Mutating a nanobody against a DUF3127 domain-containing protein

The target is a DUF3127 domain-containing protein from the PVC group, possibly just one domain of it: MAAIYEYTGVVEKVLQLQTFASGFTKRDVVMTDDVGAESKWPNHIAFTFKKDAASMLDTVREGQRAKIRFAIDGREWTNPQGQVKYFTDLTGLKIEVLNADGSSTEPVPAPAEPDFPEDAGAIDDMPF

The starting binder is a nanobody, numbered sequentially along its chain: EVQLVESGGGLVQAGGSLRLSCVASGITISKNTIAWYRQPPGNERDWVATIVGKYTIYADSVKGRFTVSRDNAKNTLYLQMNSLEPEDTATYYCWDNNNNIWGQGTLVTVSS

A model of the two together, with the target as the first chain:
């Protein structure tokens, strides 16, 4: 059973959903430190949300303070020259935007019409 | 009750400067995570900067031109905007991350 870790920081970037030929999907979020005043080398850490977990990032925006629960995955790969390389992945399991769990008075973005769209709505908004 | 009130918006020529204020009540602004966002006319809200403790994180589009500062005695957050461009035209909001509270916004218009 893989250990589960937590990271708290500020969302710096929410990258685009990637879809591969196999049907595998992933989406990365880049986090930075939420207490960087004491660090001259701030972190820029990518966490990968795979498959169904990628949709958790749909409600996350840059500038929010968030907590990510993640697993650490590692793999080896042998290049064409016979050298073994090691890769570490930070696999996102859950993201919690701190203090974002209720009704909000935040300004509503100018939305697409909220009715039942004949254009298949969110599916048609995914460019892949 | 937590409230954030932005002020200092207005019309400014490209290349000019403007300083926005966000006055907080119901919180101690130095203890919370506070952010500036902006919404250009007819567009989505964009992140500008977030202050966490003593640390400020800027969106790439404003790095080097905008600076966040804080006056704890007045419980006020500032956004100093220099080298303004027409693309900076937007309604600017401050946001309290800890309480998920927005201000009402202040309009900045940058003319060519």

Nothing here is measured in a lab, and every structure and outcome is a computed prediction.

The first step changes K to R at position 54, in CDR2, and N to D at position 98, in CDR3. Introduced together, they leave the predicted affinity about the same. Neither lysine nor arginine at 54 holds a steady contact with the target, and D98 only grazes the target's N99, as the asparagine does. The binder shifts a little in how it is described at the interface, taking a different pose in which its N97 stops packing on the target's R65. Both mutations roughly preserve side-chain character or shape, which may be why they are tolerated. The starting design remains the parent.

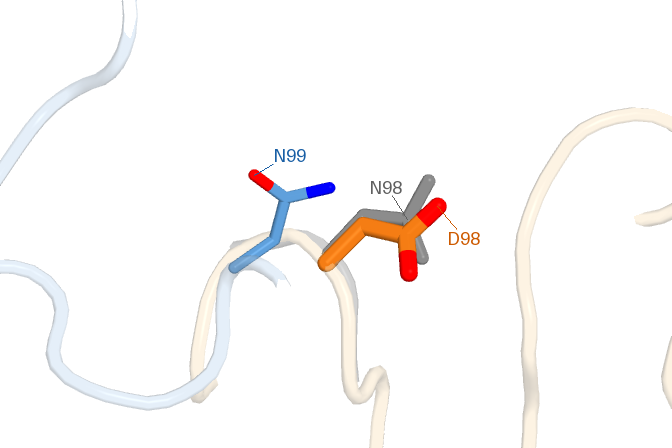
N to D at position 98 near the target's N99, with the old binder laid onto the new pose, the old side chain in gray, the new one in orange and target residues in blue. Each close-up shows one of several predicted models, with close polar atoms joined by dashes; the discussion ignores those that don't recur across predictions.

Swap N to S at position 98, and the nanobody is predicted to be a weaker binder. The parent's asparagine only brushes the target's N99, yet with the smaller serine there is no longer a reliable pose. So light a contact does not explain the loss. Perhaps the asparagine helps shape CDR3, a job the similarly built aspartate could take over. The mutation is dropped.

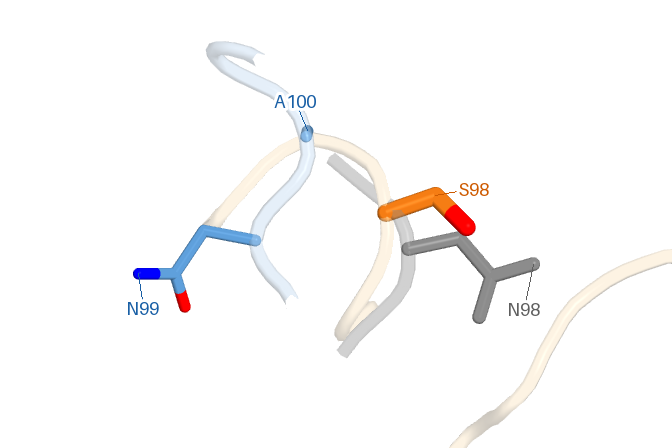
N to S at position 98, with the target's N99 and A100.

The variant with V to I at position 52, in CDR2, is compared with the parent next, and its predicted binding is far worse. The binder's V52 packs against the target's D34, whereas the isoleucine variant cannot be docked with confidence. Isoleucine adds just one carbon, so the likely reading is that this spot has very little spare room. Valine stays.

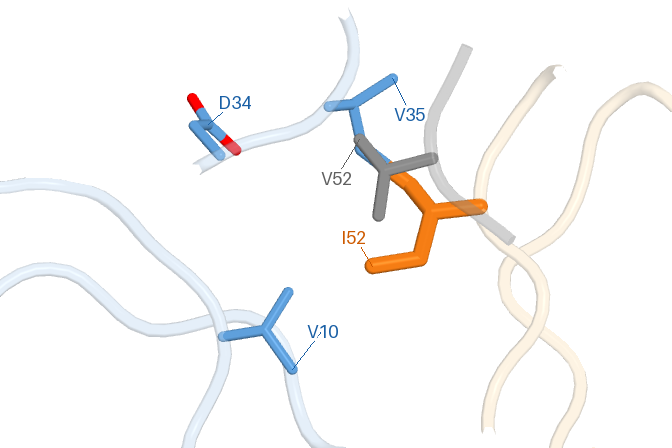
V to I at position 52, with the target's V10, D34 and V35.

Given Y to D at position 55, also in CDR2, the variant is expected to fall far short of the parent in binding. The tyrosine lies against the target's G36 and A37, small residues that a flat ring can cover closely. With aspartate, the placement of the binder becomes uncertain. The mutation removes the ring and brings a negative charge near the target's acidic D33, D34 and E38, and either could account for the result. It is not kept.

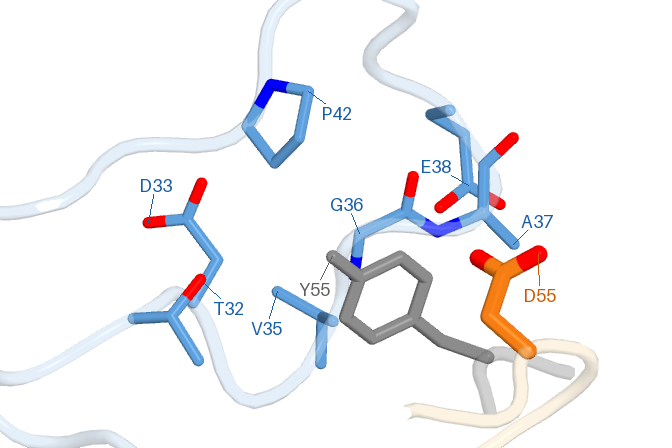
Y to D at position 55, with the variant laid onto the parent's pose and the target's T32, D33 and V35 through E38 among the residues drawn.

Introduced at the same site, Y to W at position 55 improves the predicted affinity. The pose shifts, and where tyrosine touches G36 and A37, tryptophan packs on the target's V10, T32, D33 and D34. The binder's N97 gives up its packing on the target's R65 along the way. The larger ring probably pays for that by spanning the strand residues V10 and T32 and the adjoining loop. Taken with the aspartate result, this suggests that position 55 is suited to a broad, uncharged aromatic surface. This variant becomes the parent.

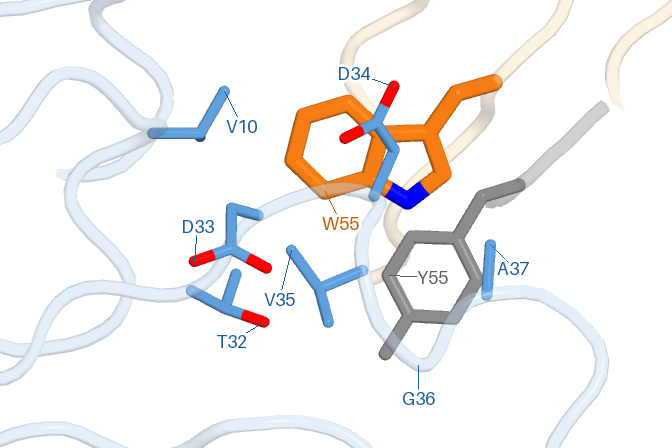
Y to W at position 55, with the target's V10 and the stretch from T32 to A37.

Swap in W to T at position 95 and N to M at position 98, both in CDR3, and the model gives a much weaker binder. In the parent, W95 packs on the target's R61 and Q64, and N98 lightly touches the target's N99 and A100. The double mutant has no trustworthy pose. One mutation removes a large ring and the other replaces a short polar side chain with a longer, greasy one, and this step cannot separate their effects. The pair is discarded.

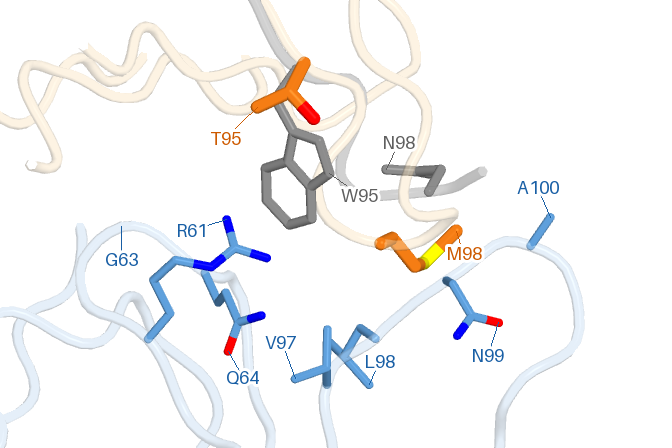
W to T at position 95 and N to M at position 98, with the variant laid onto the parent's pose and target residues including R61, Q64, N99 and A100.

Another variant combines I to L at position 34, in CDR1, with N to M at position 98. Its binding is predicted to be far worse than the parent's. The binder's I34 has no lasting contact with the target and its N98 only a glancing one, yet again no convincing pose emerges. Methionine is common to this step and the previous one, which makes it a suspect. Position 34 usually faces a nanobody's core, though, so leucine could also be disturbing the loop from within. Neither mutation is carried forward.

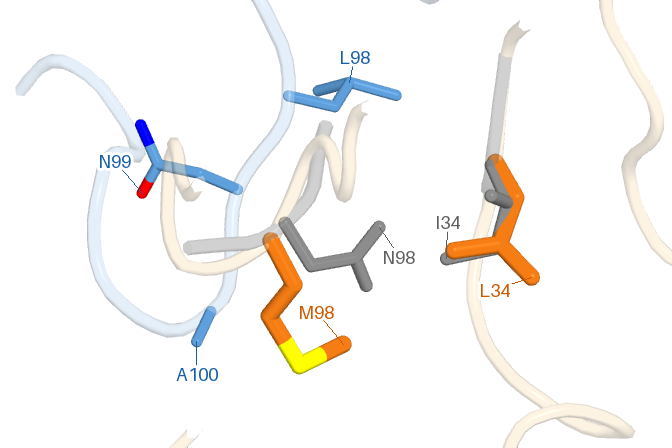
I to L at position 34 and N to M at position 98, with the variant laid onto the parent's pose and the target's L98, N99 and A100.

Given V to W at position 52 and W to Y at position 55, predicted binding falls far below the parent's. In the parent's pose, V52 packs on the target's R65, and a tryptophan there touches both R65 and V10. The restored Y55 reaches only the target's V35, losing the patch from V10 and T32 to D34, and the binder's I57 also picks up V35. Moving the big ring from 55 to 52 therefore does not reproduce what it does at 55. Undoing the earlier gain and crowding position 52 may both contribute. The parent is unchanged.

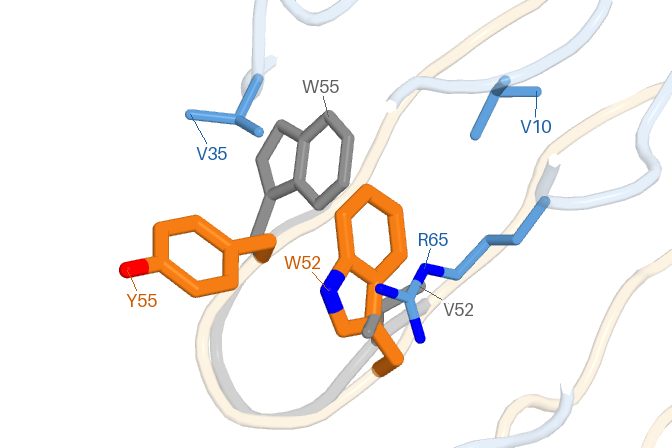
V to W at position 52 and W to Y at position 55, with the old binder laid onto the new pose and the target's V10, V35 and R65.

Introduced into CDR1, T to Y at position 33 severely compromises the predicted affinity. The binder's threonine packs on the target's R65, and the tyrosine variant does not settle into a clear pose. Aromatic rings often stack well on arginine, but only when there is space for them. With the binder's V52 also leaning on R65, a compact side chain seems to be the better fit. Threonine is retained.

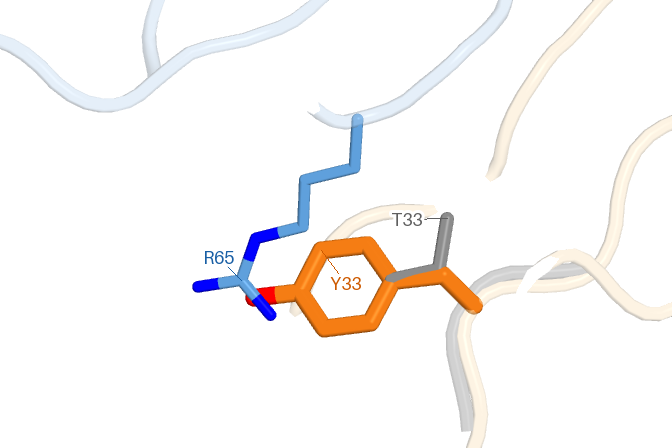
T to Y at position 33, with the variant laid onto the parent's pose and the target's R65.

Swap I to L at position 57, in CDR2, and the expected result is a much weaker binder. The isoleucine packs on the target's V10 and T32, right beside the binder's W55, while the leucine variant has no dependable pose. The two side chains are equal in size and similarly hydrophobic, so shape is the likely issue. Isoleucine branches at the beta carbon, next to the backbone, and leucine carries its bulk farther out. The mutation is set aside.

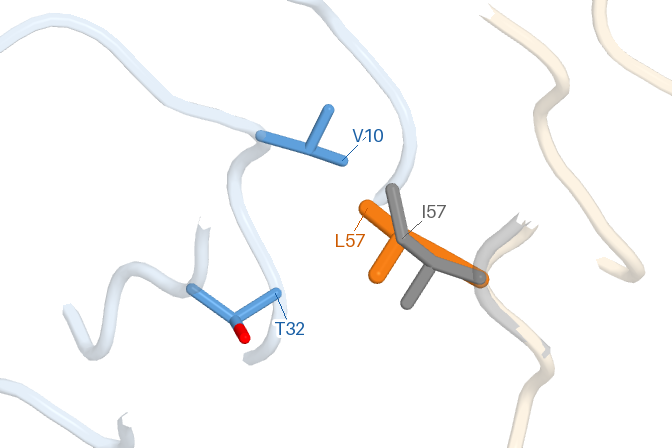
I to L at position 57, with the variant laid onto the parent's pose and the target's V10 and T32.

The variant with K to T at position 54 and I to V at position 57 is weighed against the parent, and its predicted binding comes out better. Position 54 makes no steady target contact before or after. V57 keeps the packing on the target's V10 and lets go of T32, so the contacts offer no obvious reason for a gain. Valine does keep the beta branch that leucine lacks, and it may leave more room for W55, but the benefit could equally come from threonine. Both mutations enter the new parent.

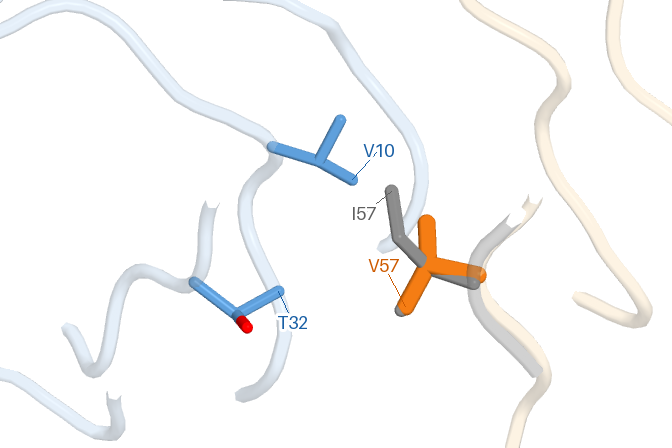
I to V at position 57, with the target's V10 and T32.

Given W to T at position 95, this time alone, the variant is expected to surpass the parent in binding. The tryptophan packs on the target's Q64, and threonine has no steady contact at all. Instead, the binder's N97 now packs on Q64 and forms a backbone hydrogen bond with it. Some packing is lost: the binder's T50 leaves the target's V10, its N98 leaves A100, and its W102 leaves R61. Removing the bulky ring plausibly lets CDR3 sit closer to the strand carrying Q64. The result also points to methionine at 98 as the trouble in the earlier pairing, although the parent has changed since then. T95 is carried forward.

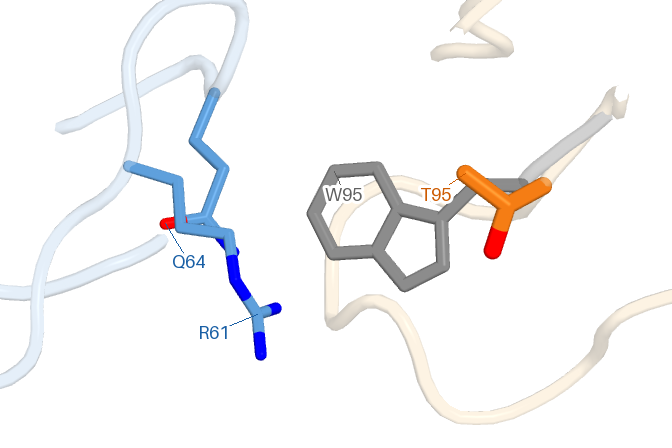
W to T at position 95, with the target's R61 and Q64.

Introduced into this parent, N to S at position 97, in CDR3, sharply lowers the predicted affinity. Besides its backbone hydrogen bond to the target's Q64, N97 packs on Q64 and R65 and hydrogen bonds to the backbone of the target's R65 and L98. Serine manages only faint contact with the target's Q64 and V97. An asparagine amide can both donate and accept hydrogen bonds, which suits exposed backbone, and serine is probably too short to bridge the two segments. Asparagine stays.

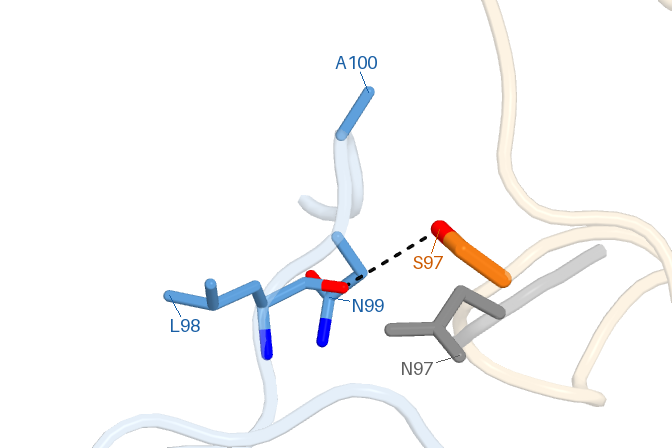
N to S at position 97, with the old binder laid onto the new pose and the target's L98, N99 and A100.

Swap N to Q at position 98, and the prediction is a far weaker binder. The parent's N98 now just skims the target's Q64, V97 and L98, and the glutamine variant cannot be placed with any certainty. Glutamine keeps the amide and adds one carbon, so polarity alone is evidently not enough. As with serine, the contacts explain little, and an effect on the loop next to the binder's N97 is a reasonable guess. The mutation is not kept.

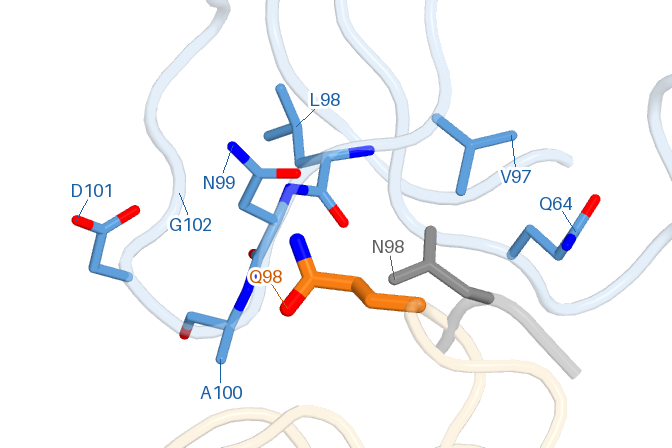
N to Q at position 98, with the target's Q64 and the stretch from V97 to G102.

The variant with N to Y at position 99, in CDR3, is set against the parent, and its binding is predicted to be worse. The binder's N99 packs on the target's R61 and hydrogen bonds to it. Tyrosine keeps the packing and extends it to the target's Q64, but the hydrogen bond disappears. The added surface apparently does not make up for a well-placed polar partner for the arginine. The parent keeps its asparagine.

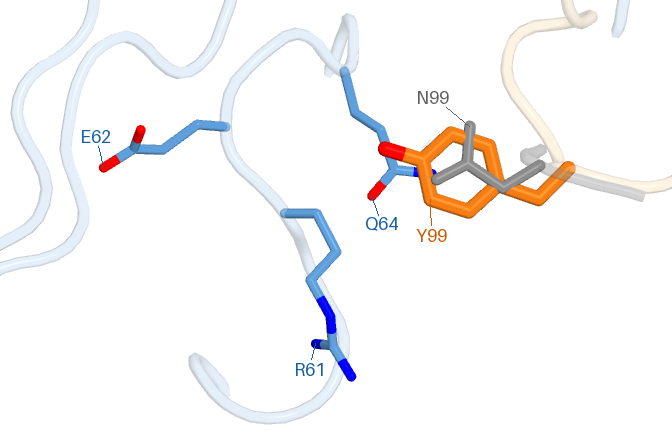
N to Y at position 99, with the target's R61, E62 and Q64.

Given N to E at position 98, the variant is expected to fall short of the parent in binding. Glutamate trades the asparagine's light touches on the target's Q64, V97 and L98 for packing on the target's N99, while the binder's framework W47 loses its packing on the target's E12. Aspartate is tolerated here, albeit in an earlier parent and alongside another mutation, so length looks a likelier problem than charge. This mutation is dropped too.

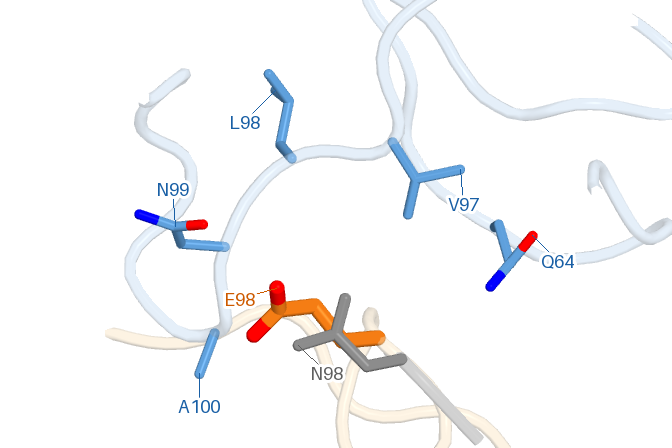
N to E at position 98, with the target's Q64 and the stretch from V97 to A100.

The best design overall carries K to T at position 54, Y to W at position 55, I to V at position 57 and W to T at position 95. It is predicted to bind far better than the starting nanobody, with moderate confidence in the modelled interface.

Its sequence is: EVQLVESGGGLVQAGGSLRLSCVASGITISKNTIAWYRQPPGNERDWVATIVGTWTVYADSVKGRFTVSRDNAKNTLYLQMNSLEPEDTATYYCTDNNNNIWGQGTLVTVSS

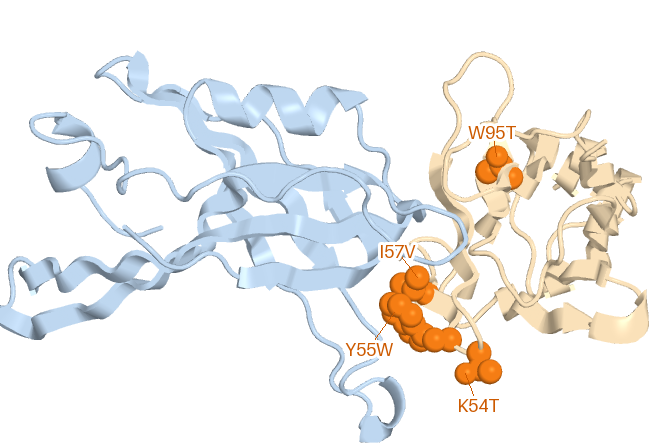
The whole final complex, with the target in pale blue, the binder in pale orange and the side chains that differ from the start as orange spheres.

Against this target, the predictions favor one large aromatic in CDR2 with compact neighbors. Tryptophan at binder position 55 covers the target's V10 and T32 through D34, flanked by valine at 52 against R65 and a beta-branched residue at 57 against V10. The framework supports this with W47, which packs on the target's V10, E12, E62 and G63, while the binder's Y37 and T50 hydrogen bond to the backbone of E62 and G63. The binder's D60 ends up near the like-charged E12 of the target, though no step tests whether that matters.

In CDR3, the predictions favor short polar side chains: asparagine at 97 to engage the backbone of the target's Q64, R65 and L98, asparagine at 99 to hydrogen bond with its R61, and threonine rather than tryptophan at 95. Position 98 seems to need the size and shape of asparagine, despite its slight contact. The changes they disfavor are extra bulk at 33, 52 or 99, aspartate at 55, leucine at 57, serine at 97 or 98, and longer side chains at 98.